The starting design was a 72-residue minibinder that laid its three strands against a largely helical face of holo-[acyl-carrier-protein] synthase from Eggerthellaceae. All structures and binding effects described here were computed, not measured in a laboratory.

Target sequence: MIKGIGVDLASISETKDAIDGDPVFERYAFTQRERSYARSRGKAEEHFAVMLALKEAVTKALAPAAGKDVFDTKDIEVLHTAAGAPFVADTPSFSAFLAAHGIESVHVSATHEGEYACGIAVAEGPADNL

Starting design: QEIKIENINLPYKGPSGSHYYIARVRLLDDDDDDDDDADLFFEDGAVLVRVPAGSTRAEVEAAVRAYVAARQ

Predicted structure:
């Protein structure tokens, strides 16, 4: 059963400005694995913008179940398969949060075009009436 | 433990209405405000908080204090 859906846009130029303007932003908004991925690919600002859009989309997808419980942006860690598809890391803290709110899995997809990155997230879990 | 919230900056405004603030946080040990004894919660003594767009400075400061308290 779908428990929530989220979608978000992130401006690539605003993301670049934030990262270039203060190195604390990049360090605190992203994990070392996320930073390594984004900077190894060229056009780092596009990858960071995708990650921010995905983090926001996941937060929105979880909001129906989680209410006002708030994640830090680093607790939603965006990794990539060998094929380059994004997924949210299955860390102990993230898995515990999902389980506490009746969520079994979170699925994500993203794209970028021109000025914007777009991320979507779907949270799913058990059917309510089984 | 007392803290001083020094520099609140807004490096990123998300288009979905969330704002990301960076604040510098100093732990106050005594009247000298010396950072030798500062318990820096992060390498730079900084905190990143995510708040709704339109949050007041007082609301941003409250989010920073809550973030620090949860990690003490």
């Amino acid at each position: 059963m779908i428990k929530g859906i989220g979608v978000d846009l992130a401006s690539i130029s605003e993301t670049k400005d934030a990262i270039d303007g203060d190195p604390v932003f990049e360090r605190y908004a992203f994990t070392q694995r996320e930073r390594s991925y984004a900077r190894s690919r060229g056009k780092a600002e596009e990858h960071f913008a995708v990650m921010l859009a995905l983090k926001e989309a996941v937060t929105k997808a979880l909001a129906p179940a989680a209410g006002k419980d708030v994640f830090d942006t680093k607790d939603i860690e965006v990794l990539h398969t060998a094929a380059g598809a994004p997924f949210v890391a299955d860390t102990p803290s993230f898995s515990a949060f999902l389980a506490a709110h009746g969520i079994e899995s979170v699925h994500v997809s993203a794209t970028h075009e021109g000025e914007y990155a777009c991320g979507i997230a779907v949270a799913e879990g058990p059917a309510d009436n089984l | 433990q007392e803290i001083k919230i020094e520099n609140i900056n807004l490096p990123y405004k998300g288009p979905s209405g969330s704002h990301y603030y960076i604040a510098r946080v100093r732990l106050l040990d005594d009247d000298d405000d010396d950072d030798d004894d500062a318990d820096l919660f992060f390498e730079d003594g900084a905190v990143l908080v995510r708040v709704p767009a339109g949050s007041t400075r007082a609301e941003v400061e409250a989010a920073v204090r809550a973030y620090v308290a949860a990690r003490q």

In the middle of the interface, the binder's Pro11, Tyr12, Tyr20, Ile22 and Leu48 gathered around the target's Phe25. Polar contacts bordered this hydrophobic patch. The binder's Ser16 and Tyr20 hydrogen-bonded to target Asp8 and Glu56, respectively, while its Arg24, Arg50 and Arg71 formed salt bridges with target Asp22, Glu56 and Asp72. Each step below was compared with the baseline, the best design up to that point.

The first step combined Y12K and I22L, and this binder was predicted to underperform the baseline. Its first-strand Tyr12 had rested against target Glu14, Thr15, Ala18, Phe25 and Leu52, and its second-strand Ile22 against Asp22, Val24 and Phe25. The variant could not be placed reliably. A charged lysine may be a poor substitute for a ring in such surroundings, but the step did not separate the two mutations.

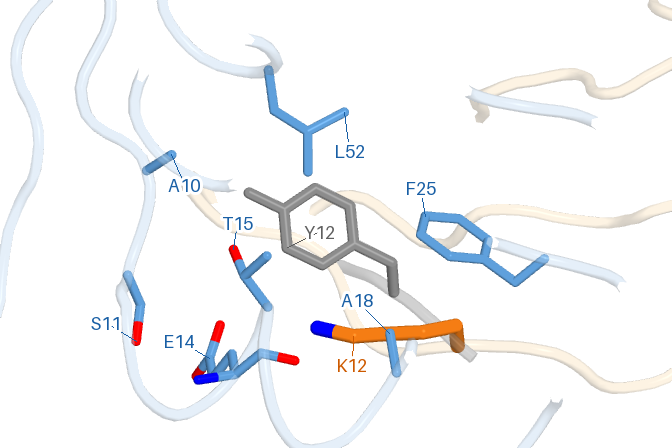
Y12K, with the old side chain in gray, the new one in orange and target residues, including Thr15, Phe25 and Leu52, in blue. Here and below, any dashes link polar atoms that lie close in one sampled model; the text goes by what most predictions agree on, which may be fewer bonds.

Next came I22L with E43D, which decreased binding according to the structural model. Again no dependable pose emerged. The binder's Glu43, on the third strand, had only grazed target Arg27 and Tyr28, making the more central position 22 the likelier source of the loss.

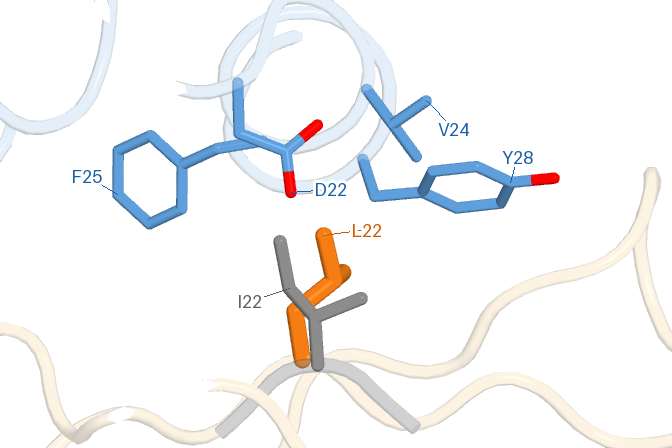
I22L beside target Asp22, Val24, Phe25 and Tyr28.

The R71E variant was predicted to associate about as readily as the baseline and was not kept. The mutation reversed the charge of a residue in the binder's helix that had paired with target Asp72. That salt bridge may have contributed little, although the variant's placement was too uncertain to show how the change was accommodated.

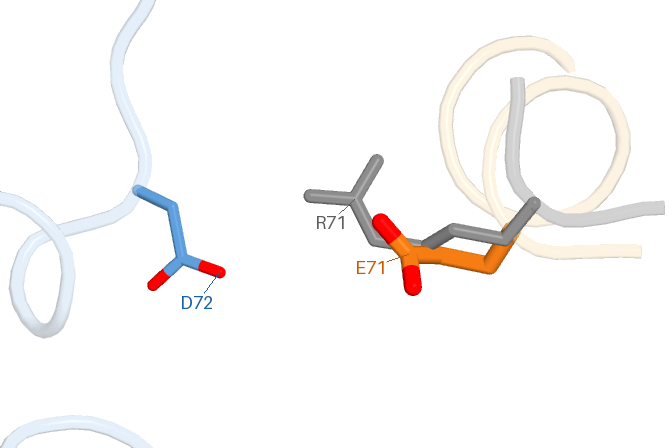
R71E near target Asp72.

With E43D alone, the binder matched the baseline in predicted binding, and the starting design stayed in place. The shorter acid still brushed target Tyr28. This tolerance pointed to I22L as the cause of the loss when the two were paired.

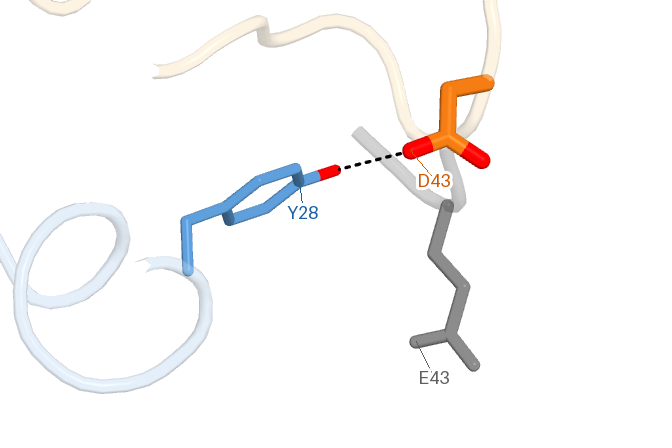
E43D near target Tyr28, with the old binder laid onto the new pose.

In the model, S18Q together with R50H decreased binding. The binder's Ser18 had lightly touched target Glu56 from the second strand, and its Arg50 had formed a salt bridge with the same acid from the third. Histidine is shorter than arginine and mostly uncharged, so loss of that bridge was a plausible cause. Without a trustworthy pose or separate variants, however, the glutamine could not be excluded.

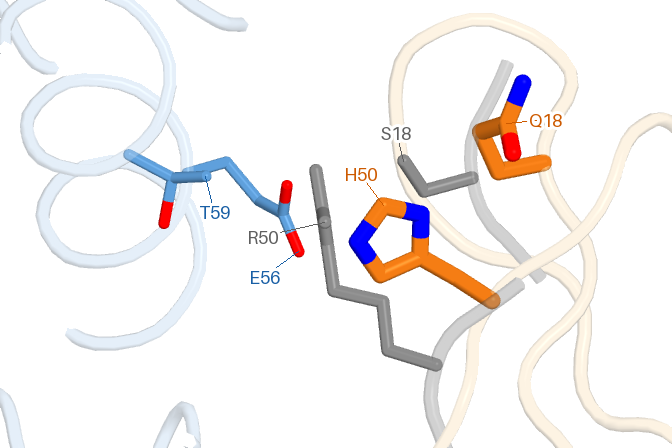
R50H and S18Q with target Glu56 and Thr59.

The I22W variant was expected to associate less readily than the baseline, and its position on the target was unresolved. The large indole ring may not have fitted the space that isoleucine occupied against target Asp22, Val24 and Phe25.

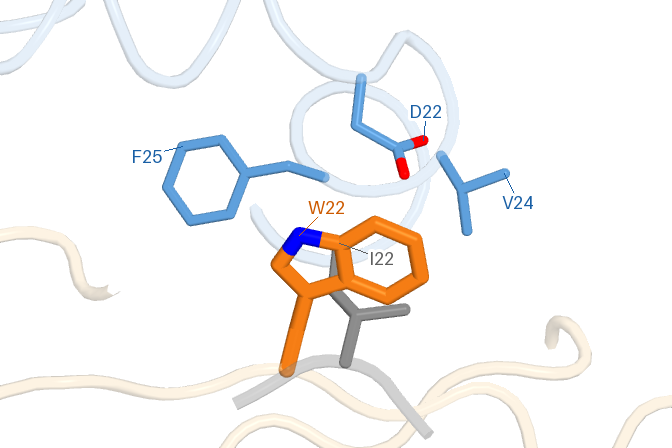
I22W alongside target Asp22, Val24 and Phe25.

At the same position, I22V gave a binder computed to roughly equal the baseline, so isoleucine was retained. Valine kept the packing against target Val24 and Phe25 but lost that against Asp22. Both valine and isoleucine branch at the beta carbon, unlike leucine and tryptophan, which suggested that the site preferred a compact, beta-branched shape.

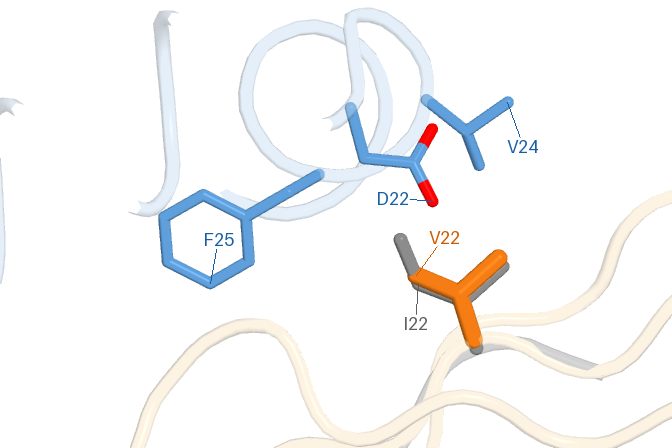
I22V next to target Asp22, Val24 and Phe25.

Pairing E43D with A70L left modelled binding essentially unaffected, and neither was adopted. The binder's helical position 70 made no lasting target contact before or after. Its Asp43 now lay near the like charge of target Asp72, its Pro11 lost packing against Ala18, and its Tyr12 lost packing against Thr15. A new salt bridge from binder Arg71 to target Asp75 may have offset these costs.

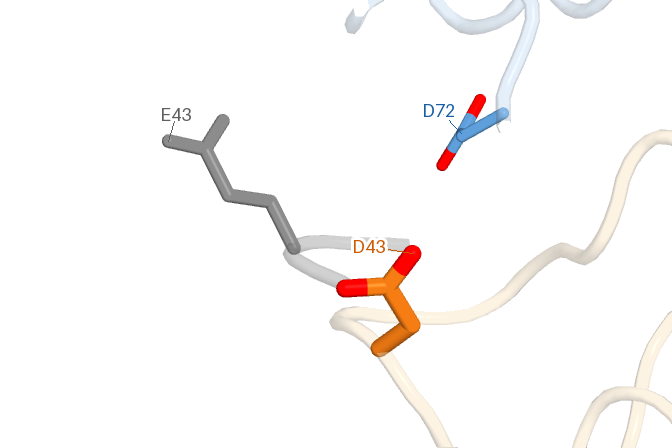
E43D and target Asp72, with the old binder superimposed on the new pose.

A variant carrying Y12F and D44E was predicted to associate about as readily as the baseline, which again stood. Phenylalanine preserved the ring that had lain against target Phe25 and Leu52, while glutamate lengthened the third-strand acid that had touched target Val24. Such conservative changes might well be tolerated, but no reliable pose was available to confirm the contacts.

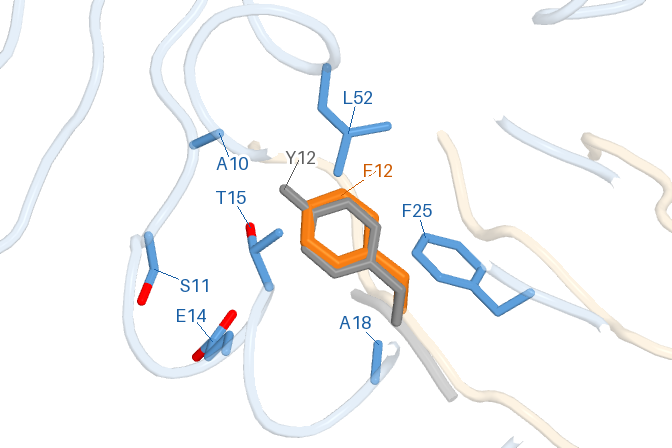
Y12F among target Glu14, Thr15, Ala18, Phe25 and Leu52.

The binder with F42G was predicted to outbind the baseline and replaced it. This loop position only skimmed target Tyr28 as either residue, but the neighbouring binder Phe41 gained a backbone hydrogen bond to that tyrosine. Glycine allows backbone angles that other residues disfavor, so it may have let the loop settle more comfortably.

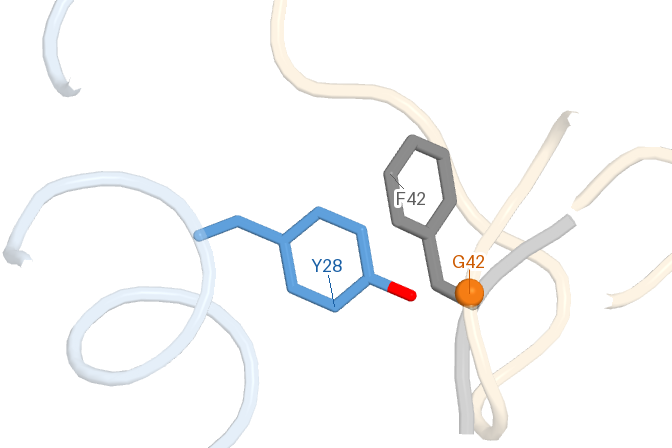
F42G close to target Tyr28.

Adding P11A and G14M on the first strand increased binding in the model, and both were carried forward. The binder's Pro11 had packed against target Phe25, whereas alanine only grazed Ala18 and Phe25. Its Gly14 had made no steady contact, whereas methionine reached target Ala10 and Glu56. Binder Tyr12 also gained hydrogen bonds to the target's Thr15 and Ser11 backbone, and binder Ile22 regained packing against target Asp22. In exchange, the binder lost the Phe41 hydrogen bond and the packing of Pro15 and Asp44 against target Ala10 and Val24, respectively. Methionine filling empty space was a reasonable explanation, though removing proline could also have relaxed the strand.

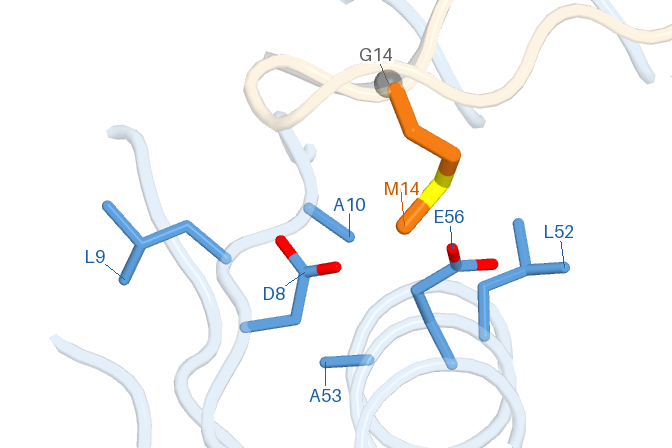
G14M with surrounding target residues, including Ala10, Leu52 and Glu56.

The P15Y variant was expected to associate about as readily as this baseline and was set aside. The binder's loop proline had contacted target Leu9 and Tyr116. Tyrosine kept only the Leu9 contact, so its larger ring apparently found no extra surface to cover.

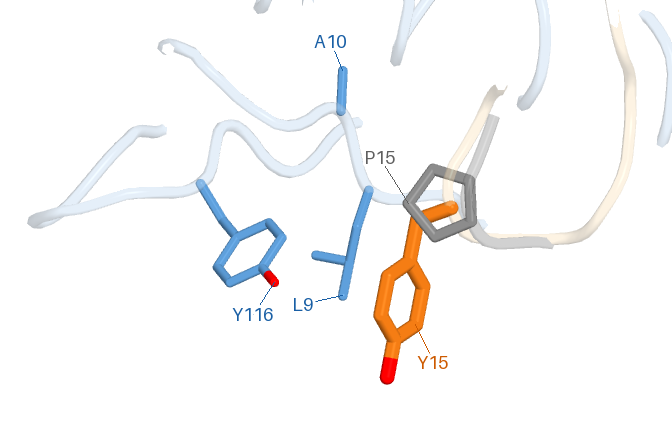
P15Y beside target Leu9, Ala10 and Tyr116.

A binder with S18R, I22N, D44R and Y67L fell far below the baseline in predicted binding and had no well-defined pose. In the baseline, its Ser18 hydrogen-bonded to target Glu56, and its Tyr67 brushed Asp72. Its Asp44 formed a salt bridge with target Arg27 and both packed against and hydrogen-bonded to Tyr28. Arginine there could have turned attraction into repulsion, while asparagine at binder position 22 would have put a polar amide against target Val24 and Phe25. The loss could not be assigned to any one mutation.

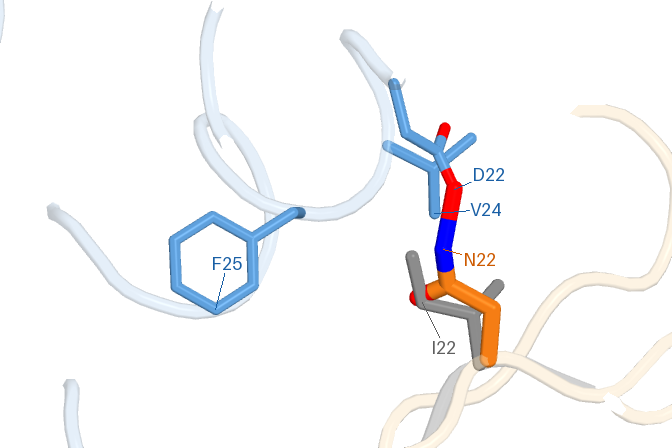
I22N with target Asp22, Val24 and Phe25.

According to the model, V60I left binding about the same, and it was not retained. Neither side chain at this position in the binder's helix made steady contact with the target, consistent with the added carbon mattering little.

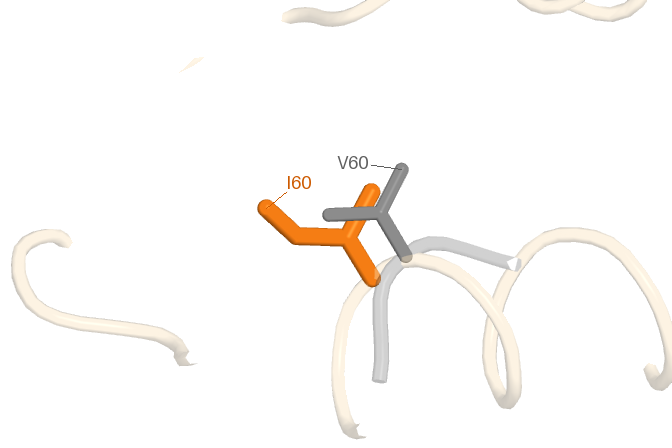
V60I, with no target residue near enough to be drawn.

The V47A variant was predicted to associate more readily than the baseline and took its place. Valine on the third strand had made no lasting target contact, alanine only brushed target Tyr28, and binder Ala46 lost a backbone hydrogen bond to that tyrosine. The contacts did not explain the gain.

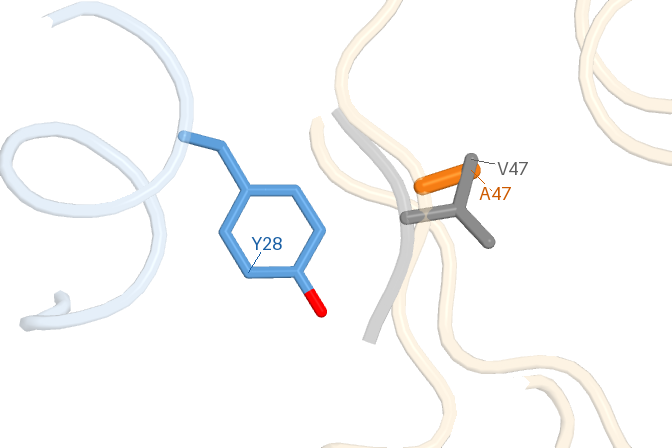
V47A near target Tyr28.

With N7E, N9K, S18I and G45V, the binder was computed to outbind the baseline, and all four were kept. On its first strand, Lys9 packed against target Asp22 and formed a salt bridge with it, where asparagine had made no steady contact. Its Ile18 gave up serine's hydrogen bond to target Glu56, and its positions 7 and 45 stayed out of steady contact. Binder Pro15 and Tyr67 gained packing against target Tyr116 and Asp72, respectively, while binder Asp44 lost its hold on Arg27 and Tyr28. The new charge pair was a plausible contributor, but it was not tested alone.

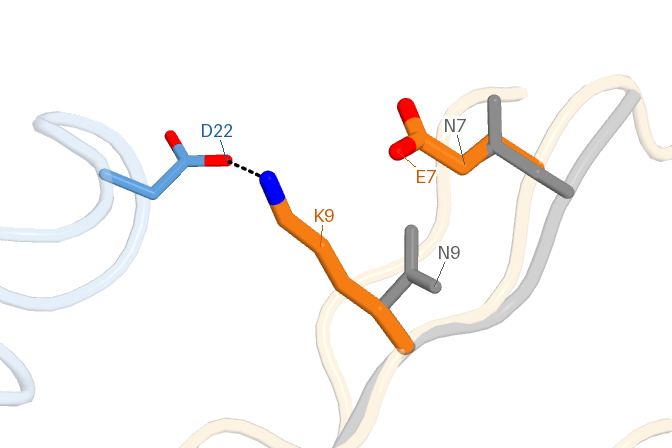
N9K and N7E, shown with target Asp22.

Together, Y12M, M14N, A46L and L48V greatly decreased modelled binding and were discarded. The binder's Met12 covered the same target residues as tyrosine but lacked its hydrogen bonds. Its Asn14 traded packing against target Ala10 and Glu56 for hydrogen bonds to Asp8 and the Leu9 backbone. On the binder's third strand, Leu46 lost target Tyr28, and Val48 exchanged Ala29 for Val24. Although binder Pro15 gained packing against target Ala10 and Ser11, binder Tyr20, Arg24 and Tyr67 lost their respective contacts with Thr73, Asp22 and Asp72. Such scattered changes suggested a shifted fit, with no single mutation identifiable as the cause.

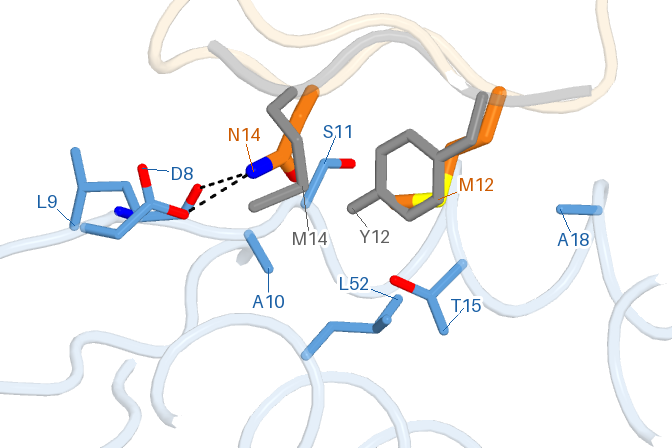
Y12M and M14N among target residues including Asp8, Leu9, Ser11 and Thr15.

The best design overall thus carried N7E, N9K, P11A, G14M, S18I, F42G, G45V and V47A. It was predicted to bind far better than the starting design, through a confidently modelled interface.

Final design: QEIKIEEIKLAYKMPSGIHYYIARVRLLDDDDDDDDDADLFGEDVAALVRVPAGSTRAEVEAAVRAYVAARQ

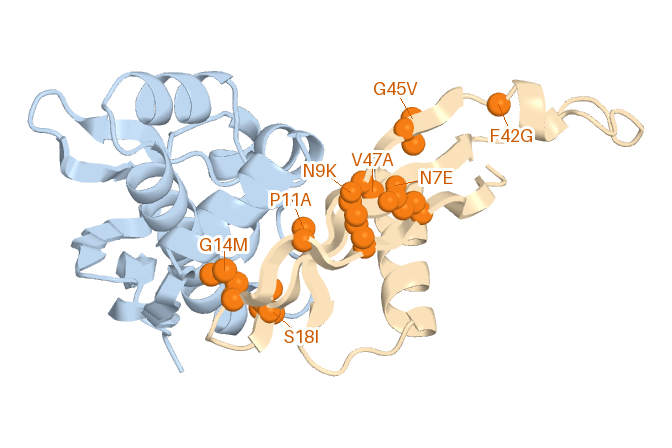
The whole final complex, with the target in pale blue, the binder in pale orange and side chains that differ from the start as orange spheres.

Against this target, the predictions favored a hydrophobic strand surface covering Phe25 and its neighbours Val24, Tyr28 and Leu52. The binder supplied it with aromatic rings at positions 12 and 20, a compact beta-branched residue at 22, alanine at 46 and leucine at 48, while methionine at 14 extended the packing to target Ala10. Around this patch, the favored design met the target's acids with complementary groups: binder Lys9 and Arg24 at Asp22, Tyr20 and Arg50 at Glu56, and Ser16 at Asp8. The charge at binder position 71 seemed less important, and small residues were preferred at 42 and 47 despite little direct contact. The predictions argued against tryptophan, and probably leucine, at binder position 22. Less certainly, because the mutations came in groups, they also argued against putting polar or charged side chains into the hydrophobic patch, removing the binder's Arg50, or reshaping several of its packing residues at once.